Designing a minibinder for L-rhamnose mutarotase

How can a small protein grip a surface where greasy side chains lie among charged ones? It has to cover the nonpolar patches while leaving each nearby charge with water or a partner. This site on L-rhamnose mutarotase from Eubacteriales poses that problem to a 63-residue minibinder. Every structure and every effect on binding here is a computer prediction, not a measurement.

Target sequence: MRKYLCVIEIKPECRDEYIGIHNNPWREMLEAIRDAGYTNEALFYYKDQSIIYLECPDDTTHEECDARLRATDICKKWDVTVCPWFAAEPVMCEKIFDLNQQLEGELRAD

Starting binder: LEGLSREEKVRVMMEFFKERSPELLEALKEIVEEQGGSPDLFADILERLYEYYKRFPNSKGWH

The predicted pose of the binder on its target:
Amino acid sequence: MRKYLCVIEIKPECRDEYIGIHNNPWREMLEAIRDAGYTNEALFYYKDQSIIYLECPDDTTHEECDARLRATDICKKWDVTVCPWFAAEPVMCEKIFDLNQQLEGELRAD
Amino acid sequence: LEGLSREEKVRVMMEFFKERSPELLEALKEIVEEQGGSPDLFADILERLYEYYKRFPNSKGWH
């Protein structure tokens, strides 16, 4: 399972709108996310930031799943709805530690 | 866009998206139509999208 973290700065005045749309999101958008290849997504909100955790299978990547998702009409509708609330562009974080990857590396030590 | 009429601002902003991301312009039209089709609503959202993508032209959006 590949794990990713994305951080989006949200305009402080748009906090309630942004959080609100995720309380009852469009069903078609949820289905498009799953169909694009993501196996899980969870959002956390902290200090005017949306923090997005993503998982996809080891046979694909976030970049590939994101490209499939962006090709859909529903994602384009989602974008025009939520992007006005962003204070900056989304940033993909560098993963610096993965417990299971480290433990697997020890088992596979040459 | 300083000094332009509202109609002129909308035309400039639509041309910006027409060249760069016509599919986002179509998605905006659909969203506004679903919310009653107000020209004021279309112009308000278009302006916010324009300001965002002018600052971040390569943004991938979503979430």

Each step mutates the baseline, meaning the best design so far, and is compared with it.

1. Binder Leu24 rests on target Lys76 and Val80, and binder Ile31 on target Trp26 and Lys77. Does Leu24 to Lys, together with Ile31 to Val, strengthen or weaken binding? The pair is predicted to strengthen it and enters the baseline. Lys24 keeps only Val80 and Val31 only Lys77, while binder Arg48 gains a salt bridge to target Glu17. This step alone cannot divide the credit.

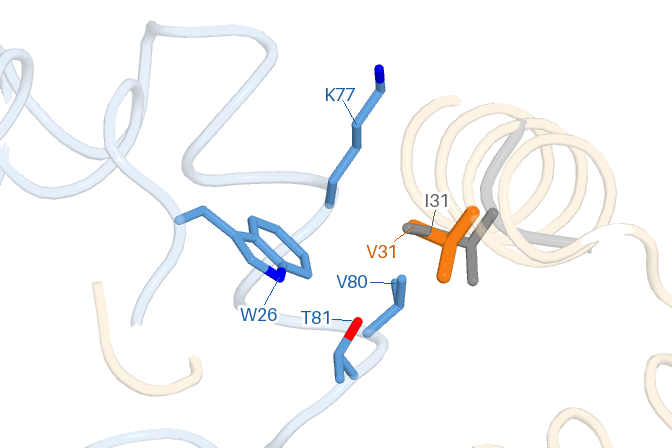
Binder Ile31 to Val, with the old side chain gray, the new one orange, and target Trp26, Lys77, Val80 and Thr81 blue. Throughout, dashed lines are the polar contacts of just the one model drawn; the description keeps to bonds found in a majority of the models.

2. Binder Glu34 forms a salt bridge with target Lys77, and binder Lys60 lies against target Arg70. Does combining Glu34 to Lys with Lys60 to Asp gain or lose affinity? It loses predicted affinity and is dropped. Asp60 stays against Arg70 and adds a backbone hydrogen bond, but Lys34 finds no lasting partner. The broken salt bridge is a plausible cost, though either mutation could be responsible.

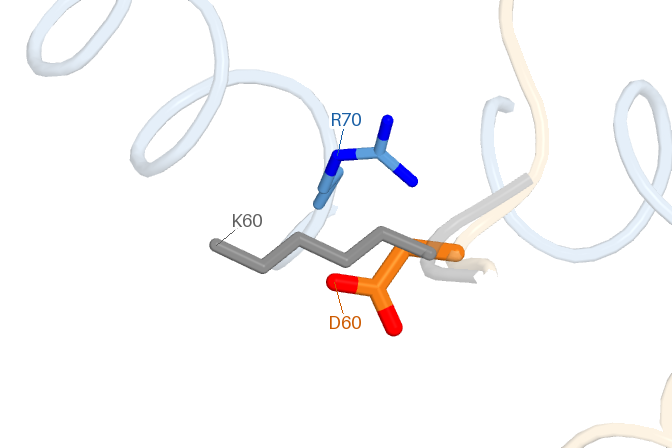
Binder Lys60 to Asp beside target Arg70.

3. Binder Leu49 covers target Val80 and Pro84, while binder Glu34 pairs with target Lys77. Will Glu34 to Trp plus Leu49 to Gly bind worse? Yes, the prediction is worse. Trp34 reaches target Trp26 in place of the salt bridge, and Gly49 only grazes Pro84. Lost charge pairing and lost nonpolar cover may both contribute.

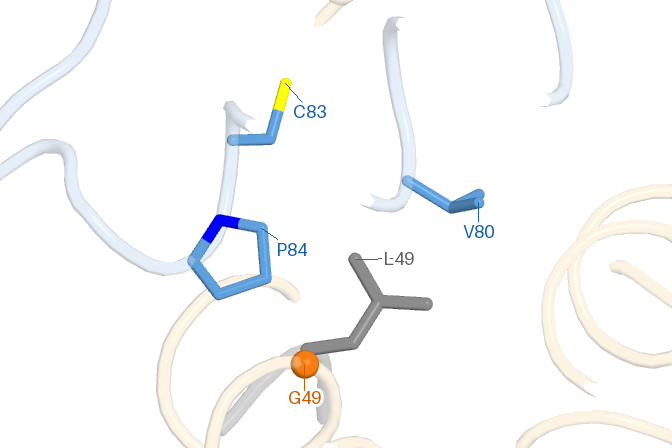
Binder Leu49 to Gly near target Val80, Cys83 and Pro84.

4. Binder Ala27, in the second helix, nestles against target Lys76, Lys77 and Val80. Is Ala27 to Val deleterious? No, it is computed to be neutral, and the baseline stands. Valine meets the same residues, so a little extra bulk seems tolerated without adding anything.

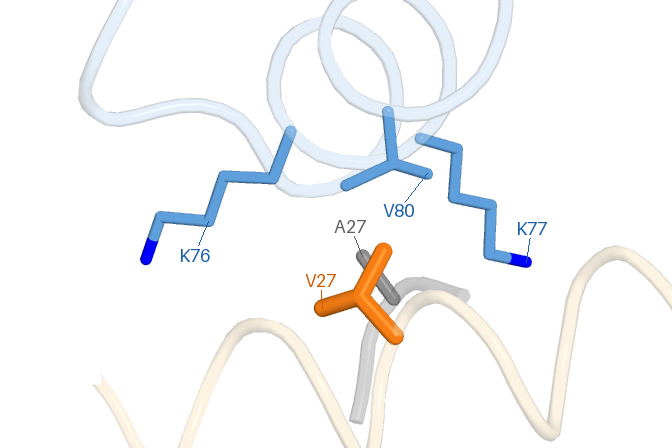
Binder Ala27 to Val among target Lys76, Lys77 and Val80.

5. Binder Tyr53, in the third helix, brushes target Cys83. Is binding gained or reduced with Tyr53 to Phe? Neither; modelled binding is about unchanged, and tyrosine stays. Phenylalanine settles more fully on Cys83, and the hydroxyl appears dispensable in this design.

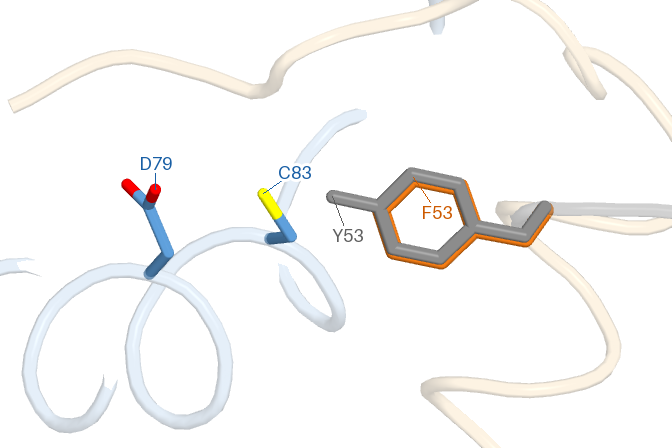
Binder Tyr53 to Phe near target Asp79 and Cys83.

6. Binder Ala27 sits against target Lys76, Lys77 and Val80, and binder Gly61, in the terminal loop, skims target Asp79, Cys83 and Pro90. In choosing what to keep, should we expect Ala27 to Trp with Gly61 to Tyr to bind worse? Yes, it is predicted to bind far worse. No reliable bound arrangement emerges, so new contacts cannot be read. Either large ring might crowd the interface, or the loop may need glycine's flexibility.

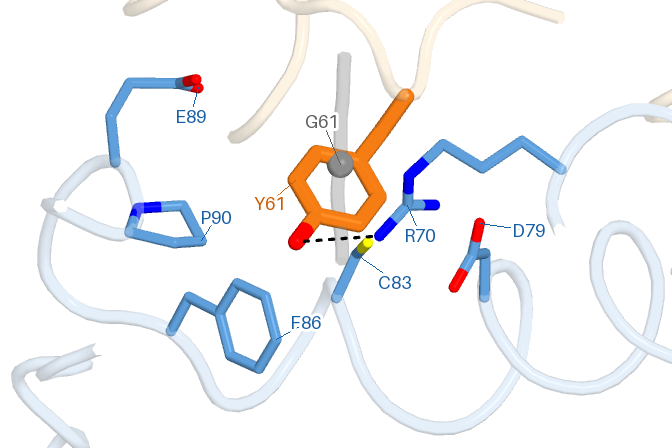
Binder Gly61 to Tyr with nearby target residues, including Arg70, Asp79, Cys83 and Pro90.

7. Binder Val31 leans on target Lys77. Does Val31 to Gly strengthen or weaken binding? It is predicted to weaken it greatly, and the binder can no longer be placed with confidence. Glycine removes the nonpolar side chain and favors helices poorly, so both the contact and the second helix may suffer.

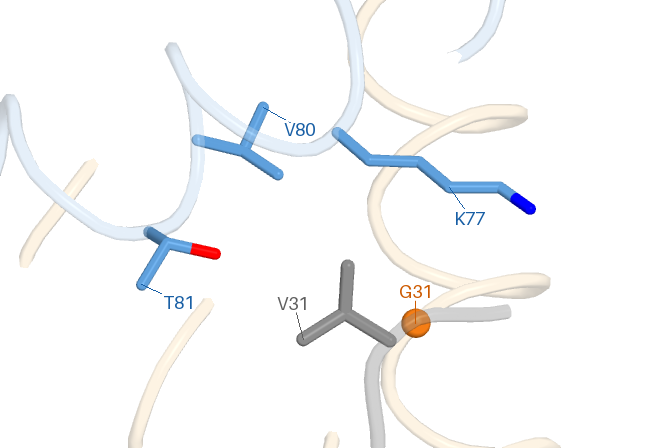
Binder Val31 to Gly near target Lys77, Val80 and Thr81.

8. Binder Trp62 occupies a largely nonpolar pocket that includes target Cys6, Ile8, Ile52, Leu54, Phe86 and Pro90. Does Trp62 to Gly gain or lose affinity? Neither; predicted affinity is conserved, and tryptophan stays. Gly62 makes backbone hydrogen bonds to target Arg70 and Asp79. These may compensate, or the ring may contribute less than its contacts suggest.

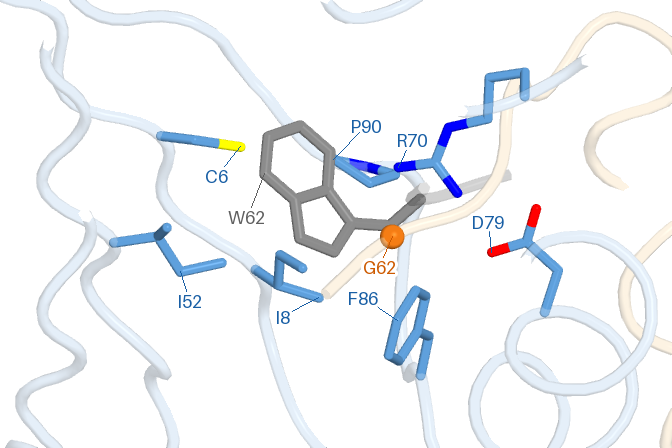
Binder Trp62 to Gly with target Cys6, Ile8, Ile52, Arg70, Asp79, Phe86 and Pro90.

9. Binder Glu23, in the second helix, has no consistent target contact in the baseline. Is Glu23 to Trp going to bind worse? No, it is predicted to bind better and joins the baseline. Trp23 lies against target Lys76, where its broad ring probably covers the hydrocarbon stretch of the lysine.

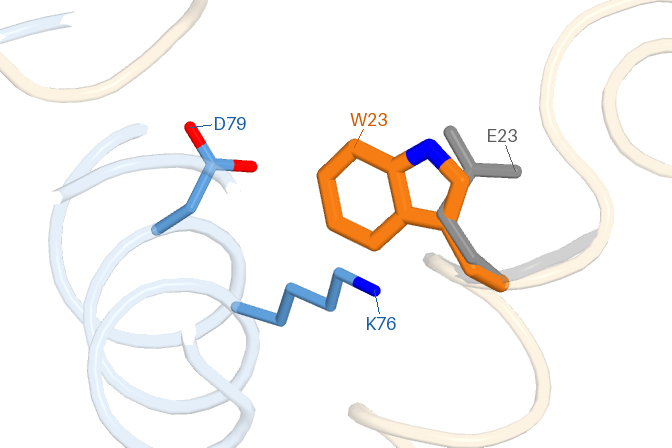
Binder Glu23 to Trp beside target Lys76 and Asp79.

10. Binder Ser59, in the terminal loop, makes glancing contact with target Glu89 and Pro90. Is Ser59 to Val deleterious? No, the computed effect is neutral, and serine remains. Valine sits more firmly on both residues, but closer contact at this spot apparently earns little.

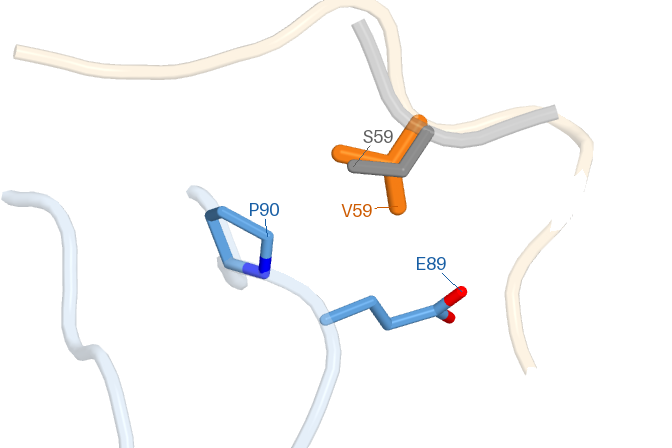
Binder Ser59 to Val beside target Glu89 and Pro90.

11. In the current baseline's model, binder Trp62 only skirts target residues such as Arg70, Trp78 and Asp79. Is binding gained or reduced with Trp62 to Phe? Neither; predicted binding holds, as does the baseline. Phe62 enters the pocket lined by target Cys6, Ile8, Ile52 and Leu54, which again suggests that filling it counts for little.

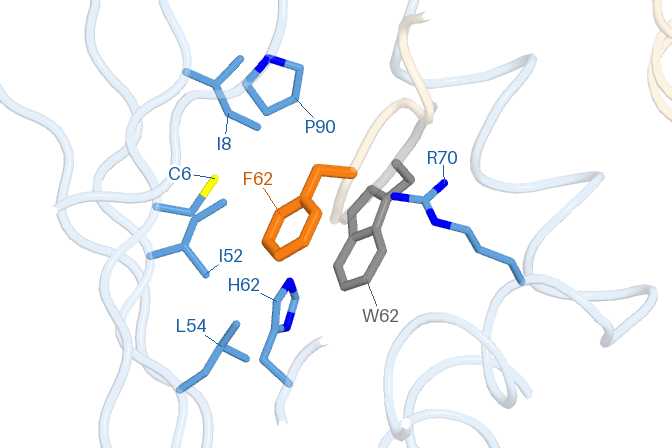
Binder Trp62 to Phe with target Cys6, Ile8, Ile52, Leu54, His62, Arg70 and Pro90.

12. Binder Lys60 runs alongside target Arg70. Should Lys60 to Asn bind worse than the baseline? Yes, it is expected to bind worse and is set aside. Asn60 still meets Arg70, so the contacts do not explain the loss. Aspartate here was also part of a losing pair, hinting that lysine's length or charge matters.

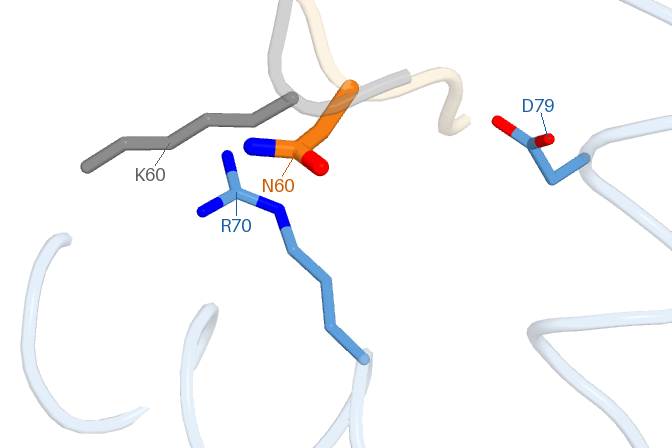
Binder Lys60 to Asn near target Arg70 and Asp79.

13. Binder Leu28, in the second helix, just reaches target Val80. Does Leu28 to Ala strengthen or weaken binding? It is predicted to weaken it sharply. Alanine keeps the same faint contact, so the interface offers little explanation. Leucine may instead brace the binder's own core and hold its helices in position.

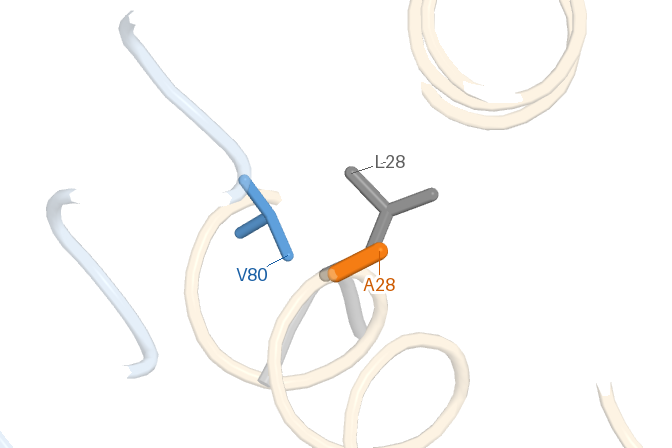
Binder Leu28 to Ala near target Val80.

14. Binder Trp62 lightly touches target residues including Arg70, Trp78 and Asp79. With binder Trp23 now present, does Trp62 to Gly gain or lose affinity? Neither; computed affinity is again conserved, and the baseline stands. Gly62 makes a backbone hydrogen bond to Asp79, consistent with a position that needs no particular side chain.

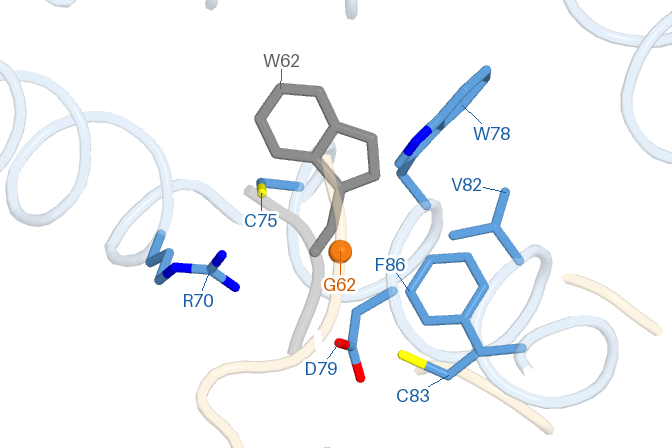
Binder Trp62 to Gly with target Arg70, Cys75, Trp78, Asp79, Val82, Cys83 and Phe86.

15. Binder Lys24 rests on target Val80. Is Lys24 to Leu going to bind worse? Yes, predicted binding falls, so lysine stays. Leucine also rests on Val80, while binder Tyr53 loses its contact with target Cys83. Lysine may suit this spot because it offers a hydrocarbon stem and a positive tip near target Asp79, though no salt bridge appears.

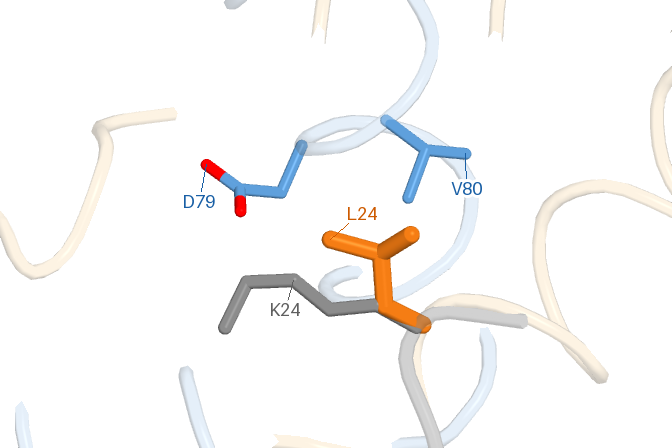
Binder Lys24 to Leu near target Asp79 and Val80.

16. Binder Ile45, in the third helix, grazes target Val80 and Pro84. Is Ile45 to Arg deleterious? No, it is predicted to be advantageous and is kept. Arg45 only brushes target Val80 and Thr81, while binder Phe56 picks up target Ala87 and binder Ser59 meets target Glu89. These shifts give no clear cause; a charged residue may simply suit the interface's rim.

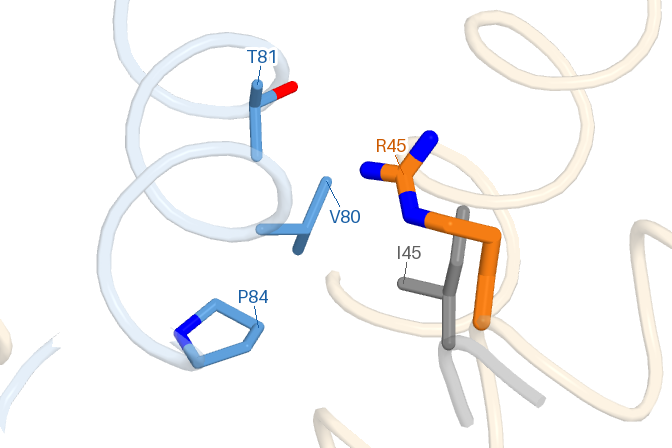
Binder Ile45 to Arg near target Val80, Thr81 and Pro84.

The best design carries Glu23 to Trp, Leu24 to Lys, Ile31 to Val and Ile45 to Arg. It is predicted to bind far better than the start, with a confidently modelled interface.

Final binder: LEGLSREEKVRVMMEFFKERSPWKLEALKEVVEEQGGSPDLFADRLERLYEYYKRFPNSKGWH

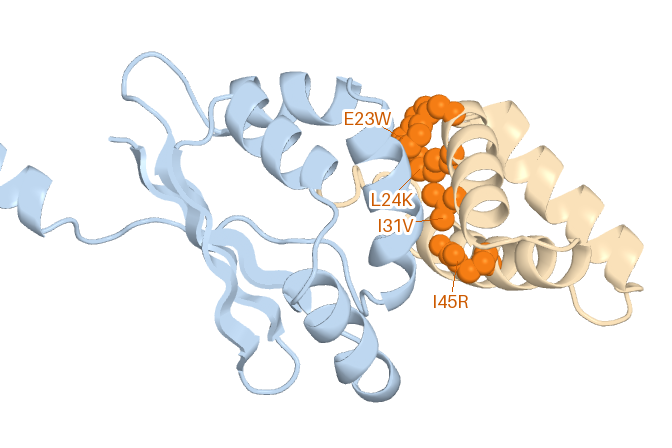
The final complex, with the target pale blue, the binder pale orange and side chains that differ from the start as orange spheres.

The predictions favor a binder whose second helix covers target Lys76, Lys77 and Val80. On that helix they prefer tryptophan at 23 and lysine at 24, accept alanine or valine at 27, and call for substantial nonpolar side chains at 28 and 31. Elsewhere on the binder they favor arginine at 45 and lysine at 60.

In the final model, binder Leu49, Tyr52, Tyr53 and Phe56 extend the cover across target Cys83, Pro84, Phe86 and Ala87. Binder Glu30 and Glu34 pair with target Lys77, and binder Arg48 with target Glu17, although no step isolates the worth of these salt bridges.

The predictions argue most strongly against shrinking binder Leu28 or Val31, and against placing large rings at 27 and 61 together. They also disfavor replacing Glu34 along with Leu49 or Lys60. Position 62 accepts tryptophan, phenylalanine or glycine about equally, however snugly a ring seems to fit there.